The starting design is a nanobody directed at the death-on-curing protein of Allobranchiibius, and it sits across a surface loop of that target and the helices nearby.

Target sequence: MNDDEPTEFLTLEDILAVGKAYLGRRPQVRDYGILEAAAGRPRAVVFGEPVYPDIHFKAGALLHSLVKGHALVDGNKRLGLGALRLFYALNGFTVIADDDQKFELVMDVAEGRLVAVEDIAARLEKFARHS

Starting nanobody: QVKLEESGGGLVQAGGSLRLSCAASERSLSILRMAWFRQAPGAEREFVAVIYRNVDKAYYADSVKGRFTISRDNAKVTVYLQMNNLKREDTAVYFCAVLVEVEYGRAVGLKIYWGQGTQVTVSS

Predicted structure:
């Protein structure tokens, strides 16, 4: 079944707000350009075709960029998880994974055990349910 | 650096079939997707089909849905286009394209590589 509704993407402001919420303080941003690139990656289009073809690919691209991009002085992993949850929520999905599963996912991405967006997306597909 | 070798083009009667192949020299896991585009004389290059590593993730232009099937062999890093029920409107040079994710410092960029093209001519 195709979902014909347009994807709701996070803005830089959304990412900063979620960072503040998850860190309990204003994020200390090392590089705003990396945050902007992370926000834009899920909506990338090449020759008229979306690069990340479904919601889980888009979520994986977002997570990878936030966790690996090191845009904040501290808290990049928590930012990545928070942004992931907000992204899914805006698009009608609920993250159903437990805390250990979420932690393992973020650590696998951070430490390079999970690199390709398609592999991240495959795991995310198990972690999220359409509401 | 990705080099692409296309084959399988030719002349075919309307209603007929052709199978295109494109082998990529690069065996890197950084290849995100492989695709076919086409360009008729005097027209802009247009999307035909794309496939990701998971073969269930394949997408088609409306004009070819139900007639064309894209597939890939991940071990050979080769993409195929099975073209059935060919029409005059399918006459074009067909290009293989590979999209690669490239890291620039802490950001990720995209790079597209193109093959040389293979001519498909559909006669009535």
């Amino acid at each position: 079944m195709n979902d014909d509704e347009p994807t709701e993407f996070l803005t830089l402001e959304d990412i900063l707000a979620v960072g503040k919420a998850y860190l309990g303080r204003r994020p200390q941003v090392r590089d705003y350009g990396i945050l902007e690139a992370a926000a834009g990656r899920p909506r990338a289009v090449v020759f008229g075709e979306p690069v990340y073809p479904d919601i889980h690919f888009k979520a994986g691209a977002l997570l990878h960029s936030l966790v690996k991009g090191h845009a904040l002085v501290d808290g990049n992993k928590r930012l990545g998880l928070g942004a992931l949850r907000l992204f899914y929520a805006l698009n009608g999905f609920t993250v159903i994974a437990d805390d250990d599963q979420k932690f393992e996912l973020v650590m696998d991405v951070a430490e390079g055990r999970l690199v390709a967006v398609e592999d991240i997306a495959a795991r995310l597909e198990k972690f999220a349910r359409h509401s | 650096q990705v080099k692409l070798e296309e084959s399988g083009g030719g002349l075919v009667q309307a209603g007929g079939s052709l199978r295109l192949s494109c082998a990529a020299s690069e065996r890197s896991l950084s290849i995100l997707r492989m695709a076919w585009f086409r360009q008729a004389p005097g027209a802009e290059r247009e999307f035909v089909a794309v496939i990701y590593r998971n073969v269930d993730k394949a997408y088609y232009a409306d004009s070819v849905k139900g007639r064309f099937t894209i597939s890939r062999d991940n071990a050979k890093v080769t993409v195929y286009l099975q073209m059935n029920n060919l029409k005059r409107e399918d006459t074009a040079v067909y290009f293989c394209a590979v999209l690669v994710e490239v890291e620039y410092g802490r950001a990720v960029g995209l790079k597209i590589y193109w093959g040389q093209g293979t001519q498909v001519t559909v006669s009535s």

Every structure here is computed, and each change in binding is a prediction rather than a measurement. Numbering is sequential along each chain, with no antibody scheme applied, and residues belong to the binder unless marked as the target's.

CDR3 and the neighboring framework cover the target loop's hydrophobic Val46, Phe47 and Val51, while Arg33 of CDR1 hydrogen-bonds to its backbone. CDR2 reaches target Pro53, Phe57 and Glu118, and Glu101 of CDR3 forms a salt bridge with target Arg41. Each candidate is compared with the best design so far, called the reference, which is initially this one.

The first candidate changes Arg53 to Phe and Tyr59 to Trp, both in CDR2. The arginine pairs with target Asp119 and makes a backbone hydrogen bond to target Glu118, while the tyrosine rests on target Pro53. The candidate scores below the reference. The binder shifts, Trp59 lies against target Glu49, and Phe53 finds no lasting partner. Losing the charge pair may contribute, but the two edits cannot be separated.

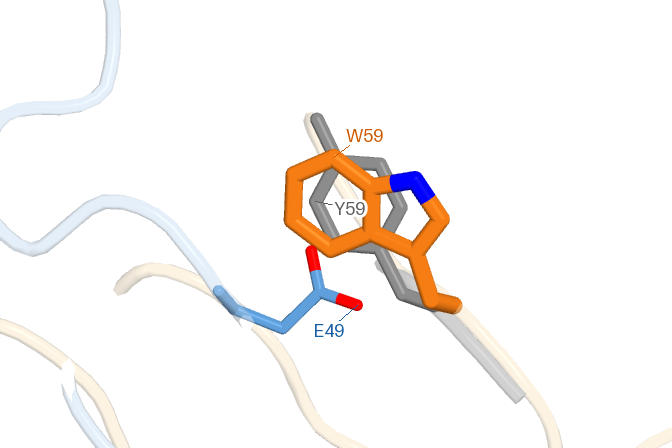
Tyr59 to Trp near target Glu49, with the old binder laid onto the new pose, the old side chain gray, the new one orange and the target blue. In every panel, a dashed line is a polar contact in that particular model; the text counts only contacts that most of the models share.

Next comes Gly109 to Val, at a CDR3 position with no steady hold on the target. Computed binding goes down sharply. The valine makes no lasting contact either, so the interface offers little explanation. Glycine allows backbone angles that a branched residue resists, and CDR3 may need that freedom.

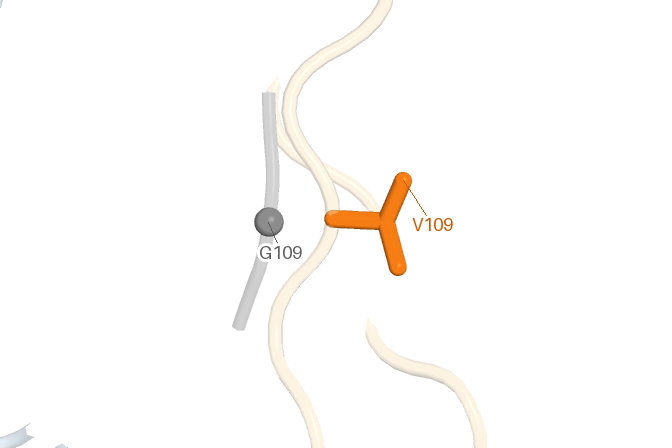
Gly109 to Val, with no target residue close enough to draw.

Another candidate combines Asn54 to Ala, Tyr59 to Phe and Leu99 to Ile. Asn54, in CDR2, touches target Glu118 and bonds to it through the backbone; Tyr59 meets target Pro53; and Leu99, in CDR3, covers target Val46 and Val51. The set is predicted to be very harmful. Phe59 keeps its partner, but Ala54 only grazes the glutamate and Ile99 holds only target Val46. Thinner contact at two sites may account for the drop.

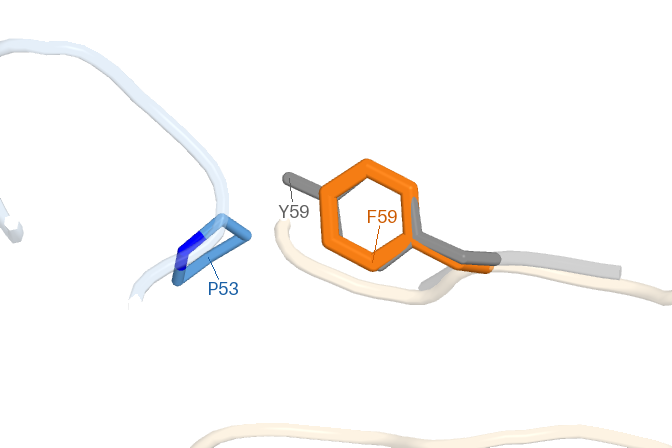
Tyr59 to Phe beside target Pro53.

Met34 to Leu alters a CDR1 residue that makes no regular contact with the target. The result is far inferior by the score. Leu34 also stays out of the interface, yet the backbone hydrogen bonds from Arg53 and Asn54 to target Glu118 disappear. This position usually faces a nanobody's core, so a new shape there may displace the loops above it.

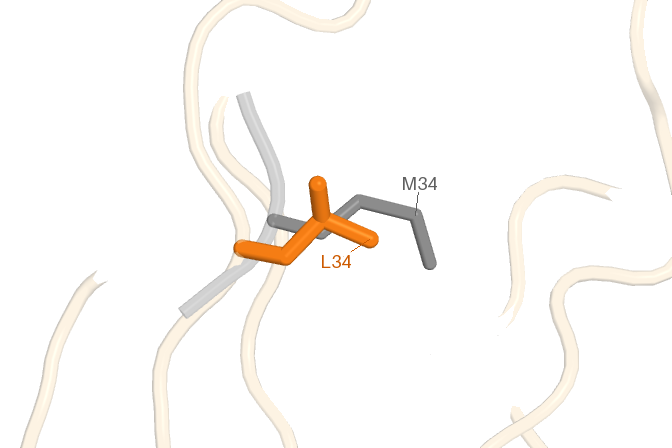
Met34 to Leu, with no target residue within drawing range.

Leu32 to Trp in CDR1 is then paired with Asn54 to Ala. The leucine brushes target Val51 and Tyr52, and the asparagine lies on target Glu118. Computed binding goes down. Trp32 gains no steady contact, and Ala54 keeps only the backbone bond. Arg33 and the binder's Tyr52 both lose their hydrogen bonds to target Pro50, suggesting a disturbed fit along the loop.

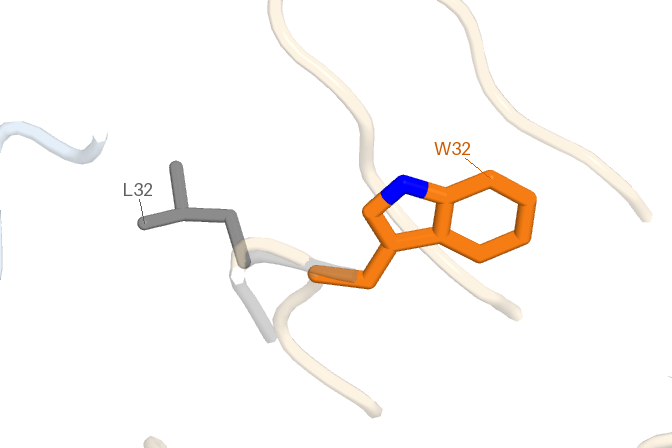
Leu32 to Trp, with the old binder laid onto the new pose and no target residue near enough to show.

The following candidate carries Arg53 to Asn, Asn54 to Lys and Arg106 to Leu. The first two old residues engage target Glu118, with Arg53 also pairing with target Asp119, while Arg106 of CDR3 lies along target Ile34, Gly69 and His70. It scores far below the reference. In a shifted pose, Asn53 loses its partners, Lys54 touches the glutamate without a salt bridge, and Leu106 reaches only the histidine. The shorter replacements for both arginines probably give up useful reach.

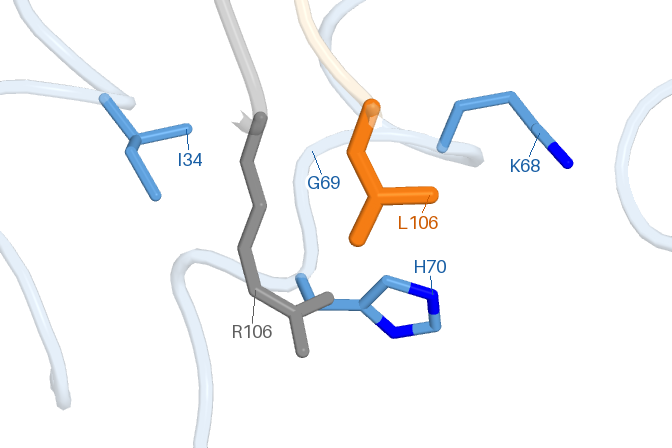
Arg106 to Leu among target Ile34, Lys68, Gly69 and His70.

Leu99 to Pro and Glu101 to Lys both fall in CDR3. The leucine covers target Val46 and Val51, and the glutamate binds target Arg41 and Tyr52. The pair is predicted to be severely harmful, and no reliable pose emerges. Lysine would put a positive charge beside the target's arginine, and proline could distort the backbone; either might be enough.

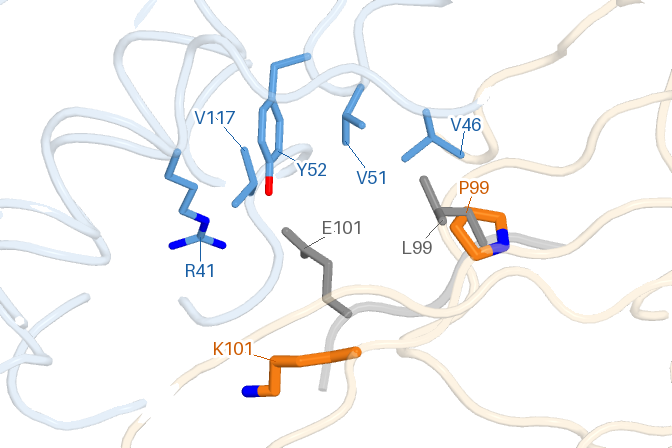
Glu101 to Lys and Leu99 to Pro, laid onto the earlier pose near target Arg41, Val46, Val51 and Tyr52.

Tyr59 to Trp is now joined by Leu99 to Ala and Leu110 to Phe. The tyrosine sits on target Pro53, and the two CDR3 leucines share target Val51. Computed binding goes down steeply. The complex is too uncertain for its contacts to be read. The two larger rings may crowd the target loop, though that is only a guess.

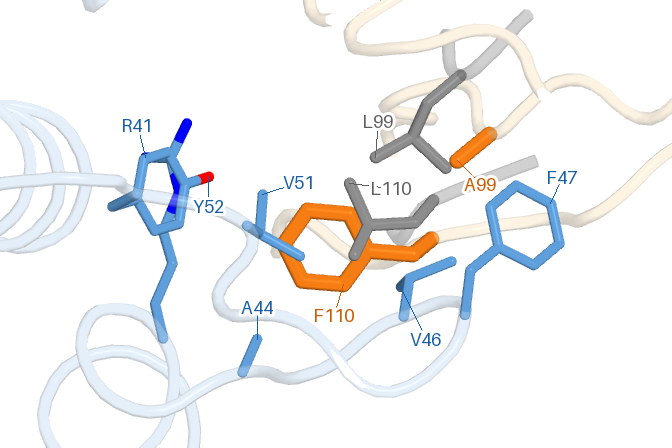
Leu110 to Phe and Leu99 to Ala near target Val46, Phe47, Val51 and Tyr52.

The next candidate takes Ser30 to Arg in CDR1 and Asn54 to His in CDR2. The serine has no steady partner, whereas the asparagine contacts target Glu118. This candidate scores above the reference and replaces it. Arg30 only skims target Val115 and Ala116, but His54 lies against both target Phe57 and Glu118 and hydrogen-bonds to the latter. A polar ring plausibly suits these aromatic and acidic neighbors, although neither edit is tested alone. The pose also shifts, giving Arg33 added bonds to the backbone of target Val46 and Glu49; similar shifts occur in lower-scoring candidates, so that alone does not explain the gain.

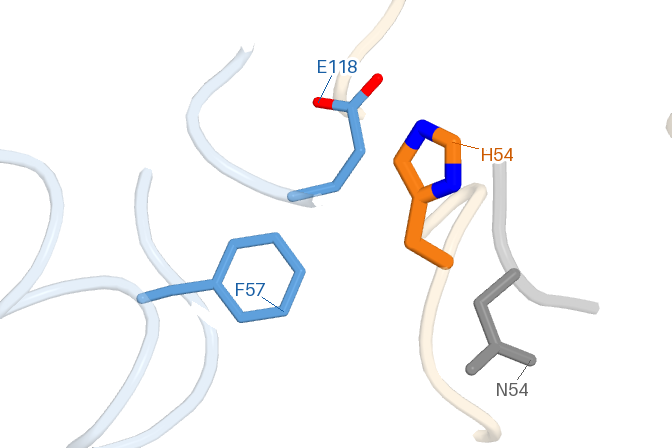
Asn54 to His beside target Phe57 and Glu118.

On this new reference, Leu110 to Ile and Ile112 to Thr alter CDR3 residues that touch target Val51 and Phe47, respectively. The pair is predicted to be harmless but brings no gain, and is not kept. Ile110 preserves its contact, while Thr112 only grazes target Val46 and Phe47. This edge of the interface appears to tolerate modest changes.

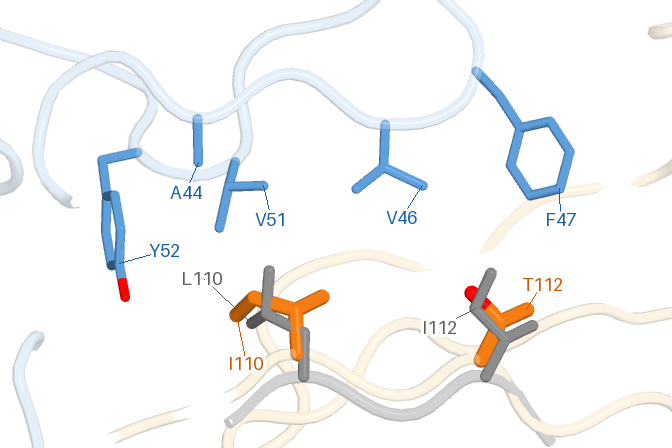
Leu110 to Ile and Ile112 to Thr near target Val46, Phe47 and Val51.

Arg33 to Gln replaces the CDR1 residue that hydrogen-bonds to the backbone of target Val46, Glu49 and Pro50. The edit is predicted to be helpful and enters the reference. Gln33 keeps only the bond to the proline, but now lies against target Phe47. Ala35, Val50 and Ala97 also close around that ring, while Trp114 lets go of it. The shorter, neutral side chain seems to let the ring settle more snugly into the binder, outweighing the lost hydrogen bonds.

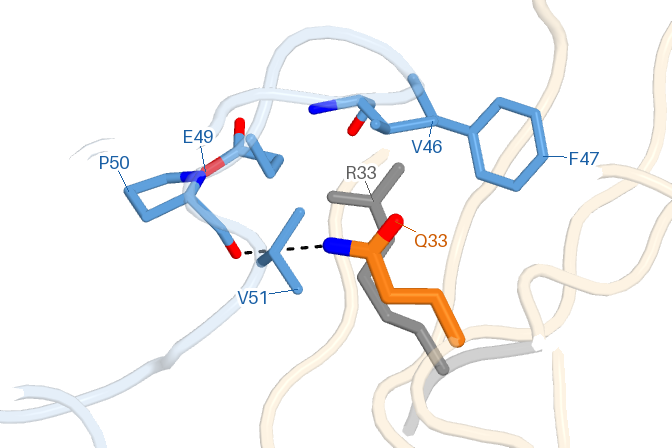
Arg33 to Gln along target Val46, Phe47, Glu49, Pro50 and Val51.

Ala58 to Ser, Leu99 to Asn and Ile112 to Val are then made together. Ala58, in CDR2, has no lasting target contact; Leu99 covers target Val46 and Val51; and Ile112 now touches target Val46 and Phe47. Computed binding goes up, and all three edits are carried forward. Ser58 remains without a partner, Asn99 meets target Val46 and Phe47, and Val112 keeps the phenylalanine. Gln33 trades its bond to target Pro50 for bonds to the backbone of target Val46 and Glu49, and Leu32 settles on target Val51. Smaller CDR3 side chains may let the target loop sit closer, though no single edit can claim the credit.

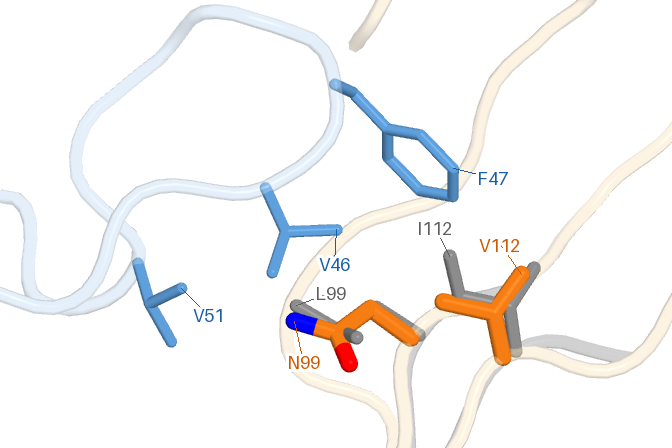
Leu99 to Asn and Ile112 to Val beside target Val46, Phe47 and Val51.

Tyr52 to Arg changes a CDR2 residue that lies on target Pro50 and Pro53 and hydrogen-bonds to the backbone of the former. The candidate is inferior by the score. Arg52 keeps that bond and adds a salt bridge to target Glu49, but no longer rests on target Pro50, and Lys57 loses its bond to the backbone of target Pro53. An exposed charge pair is probably a poor exchange for an aromatic ring against prolines.

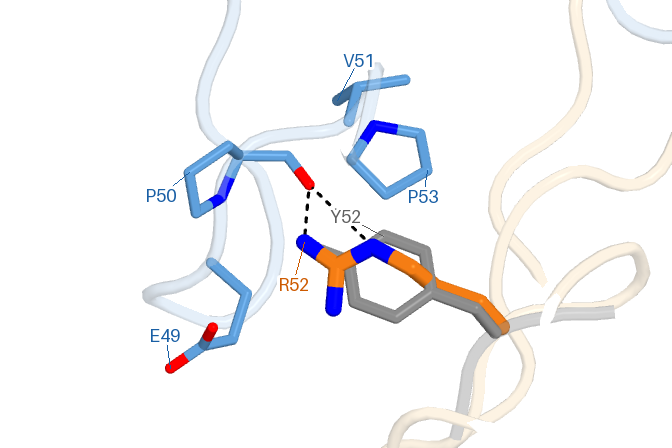
Tyr52 to Arg near target Glu49, Pro50, Val51 and Pro53.

A further candidate combines Gln33 to Tyr, Tyr52 to Pro and Val98 to Ile. The glutamine and tyrosine both bond to the target loop's backbone and lie against its side chains, while Val98 of CDR3 scarcely reaches target Phe47. It scores far below the reference, and no trustworthy pose is found. Replacing both of these hydrogen-bonding residues at once is a plausible cause.

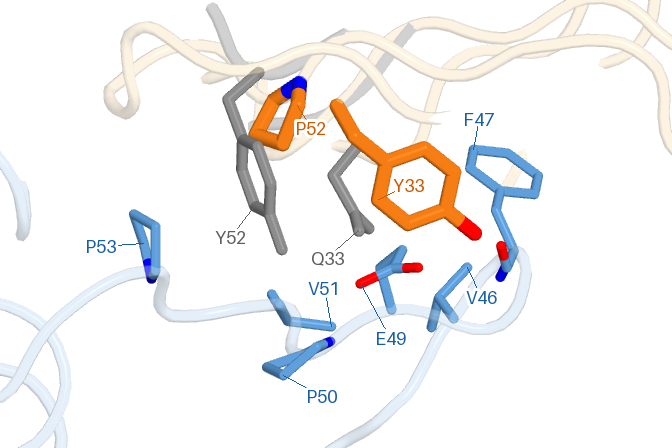
Gln33 to Tyr and Tyr52 to Pro, laid onto the earlier pose along target Val46, Phe47, Pro50 and Pro53.

Tyr104 to Ser removes a CDR3 ring that has no steady contact with the target. Computed binding stays about level, and the reference stands. Ser104 is equally unengaged, which suggests that this side chain contributes little.

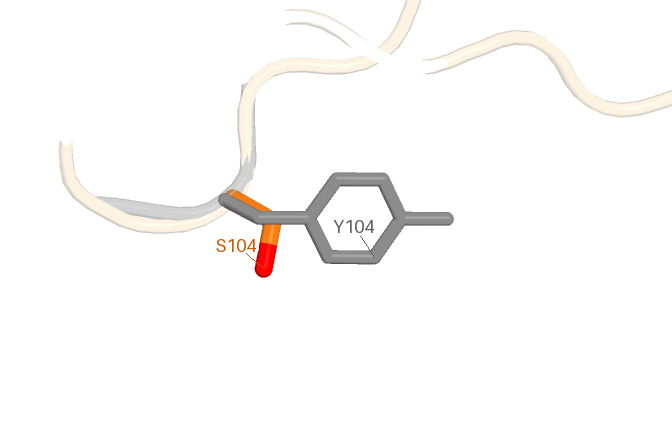
Tyr104 to Ser, with no target residue close enough to appear.

His54 to Phe comes with Asn99 to Ala. The histidine touches target Phe57 and bonds to target Glu118, and the asparagine meets target Val46 and Phe47. The candidate scores about even with the reference and is not adopted. Both new residues keep the same neighbors, although Phe54 lacks the hydrogen bond. Ring packing may therefore matter more than that bond at position 54, and position 99 evidently can do without an amide.

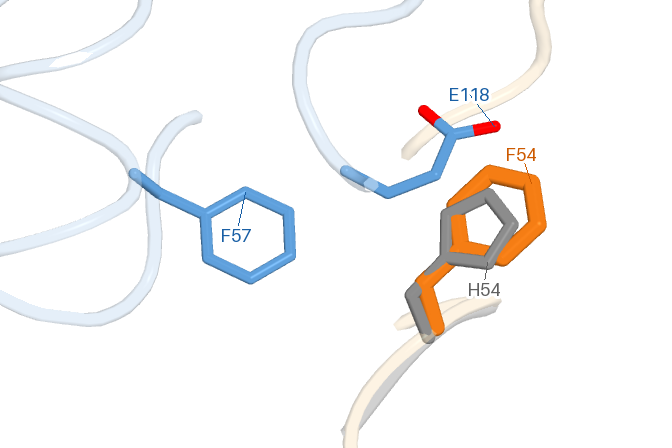
His54 to Phe beside target Phe57 and Glu118.

Tyr52 to Pro is also tried with two CDR3 edits, Glu103 to Leu and Val108 to Thr. The tyrosine holds target Pro50 and Pro53, the glutamate has no regular partner, and the valine touches target Arg41. The combination is predicted to be very harmful. Thr108 keeps its contact and Leu103 makes none, but Pro52 loses hold of the target, and Lys57 again loses its bond to target Pro53. The missing tyrosine is the likeliest cause, in keeping with the arginine result.

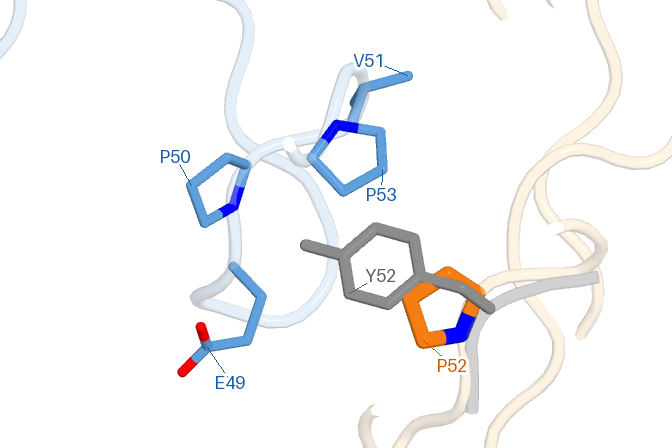
Tyr52 to Pro near target Glu49, Pro50, Val51 and Pro53.

The best design overall carries Ser30 to Arg, Arg33 to Gln, Asn54 to His, Ala58 to Ser, Leu99 to Asn and Ile112 to Val. It scores far above the start, and its interface is predicted with confidence.

Final nanobody: QVKLEESGGGLVQAGGSLRLSCAASERSLRILQMAWFRQAPGAEREFVAVIYRHVDKSYYADSVKGRFTISRDNAKVTVYLQMNNLKREDTAVYFCAVNVEVEYGRAVGLKVYWGQGTQVTVSS

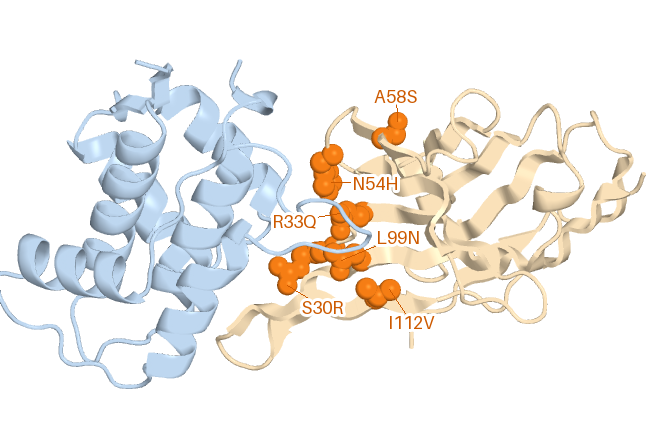
The whole final complex, with the target pale blue, the binder pale orange and side chains that differ from the start as orange spheres.

The predictions favor a binder that fits closely around the target loop from Val46 to Pro53. Target Phe47 is enclosed by Gln33, Ala35, Phe37, Val50, Ala97, Asn99 and Val112, with compact side chains suiting positions 99 and 112. Position 33 does best with a neutral amide that can bond to the loop's backbone, and position 52 with a tyrosine against the target's prolines. Around this center, the favored design has a ring at 54 for target Phe57 and Glu118, an acid at 101 for target Arg41, and an aliphatic residue at 110 for target Val51. The predictions argue against trading Tyr52 for a charge pair and, less directly, against proline at 52 or 99 and a reversed charge at 101. They also favor keeping Met34 and Gly109, where even a small edit away from the target's surface greatly lowers computed binding.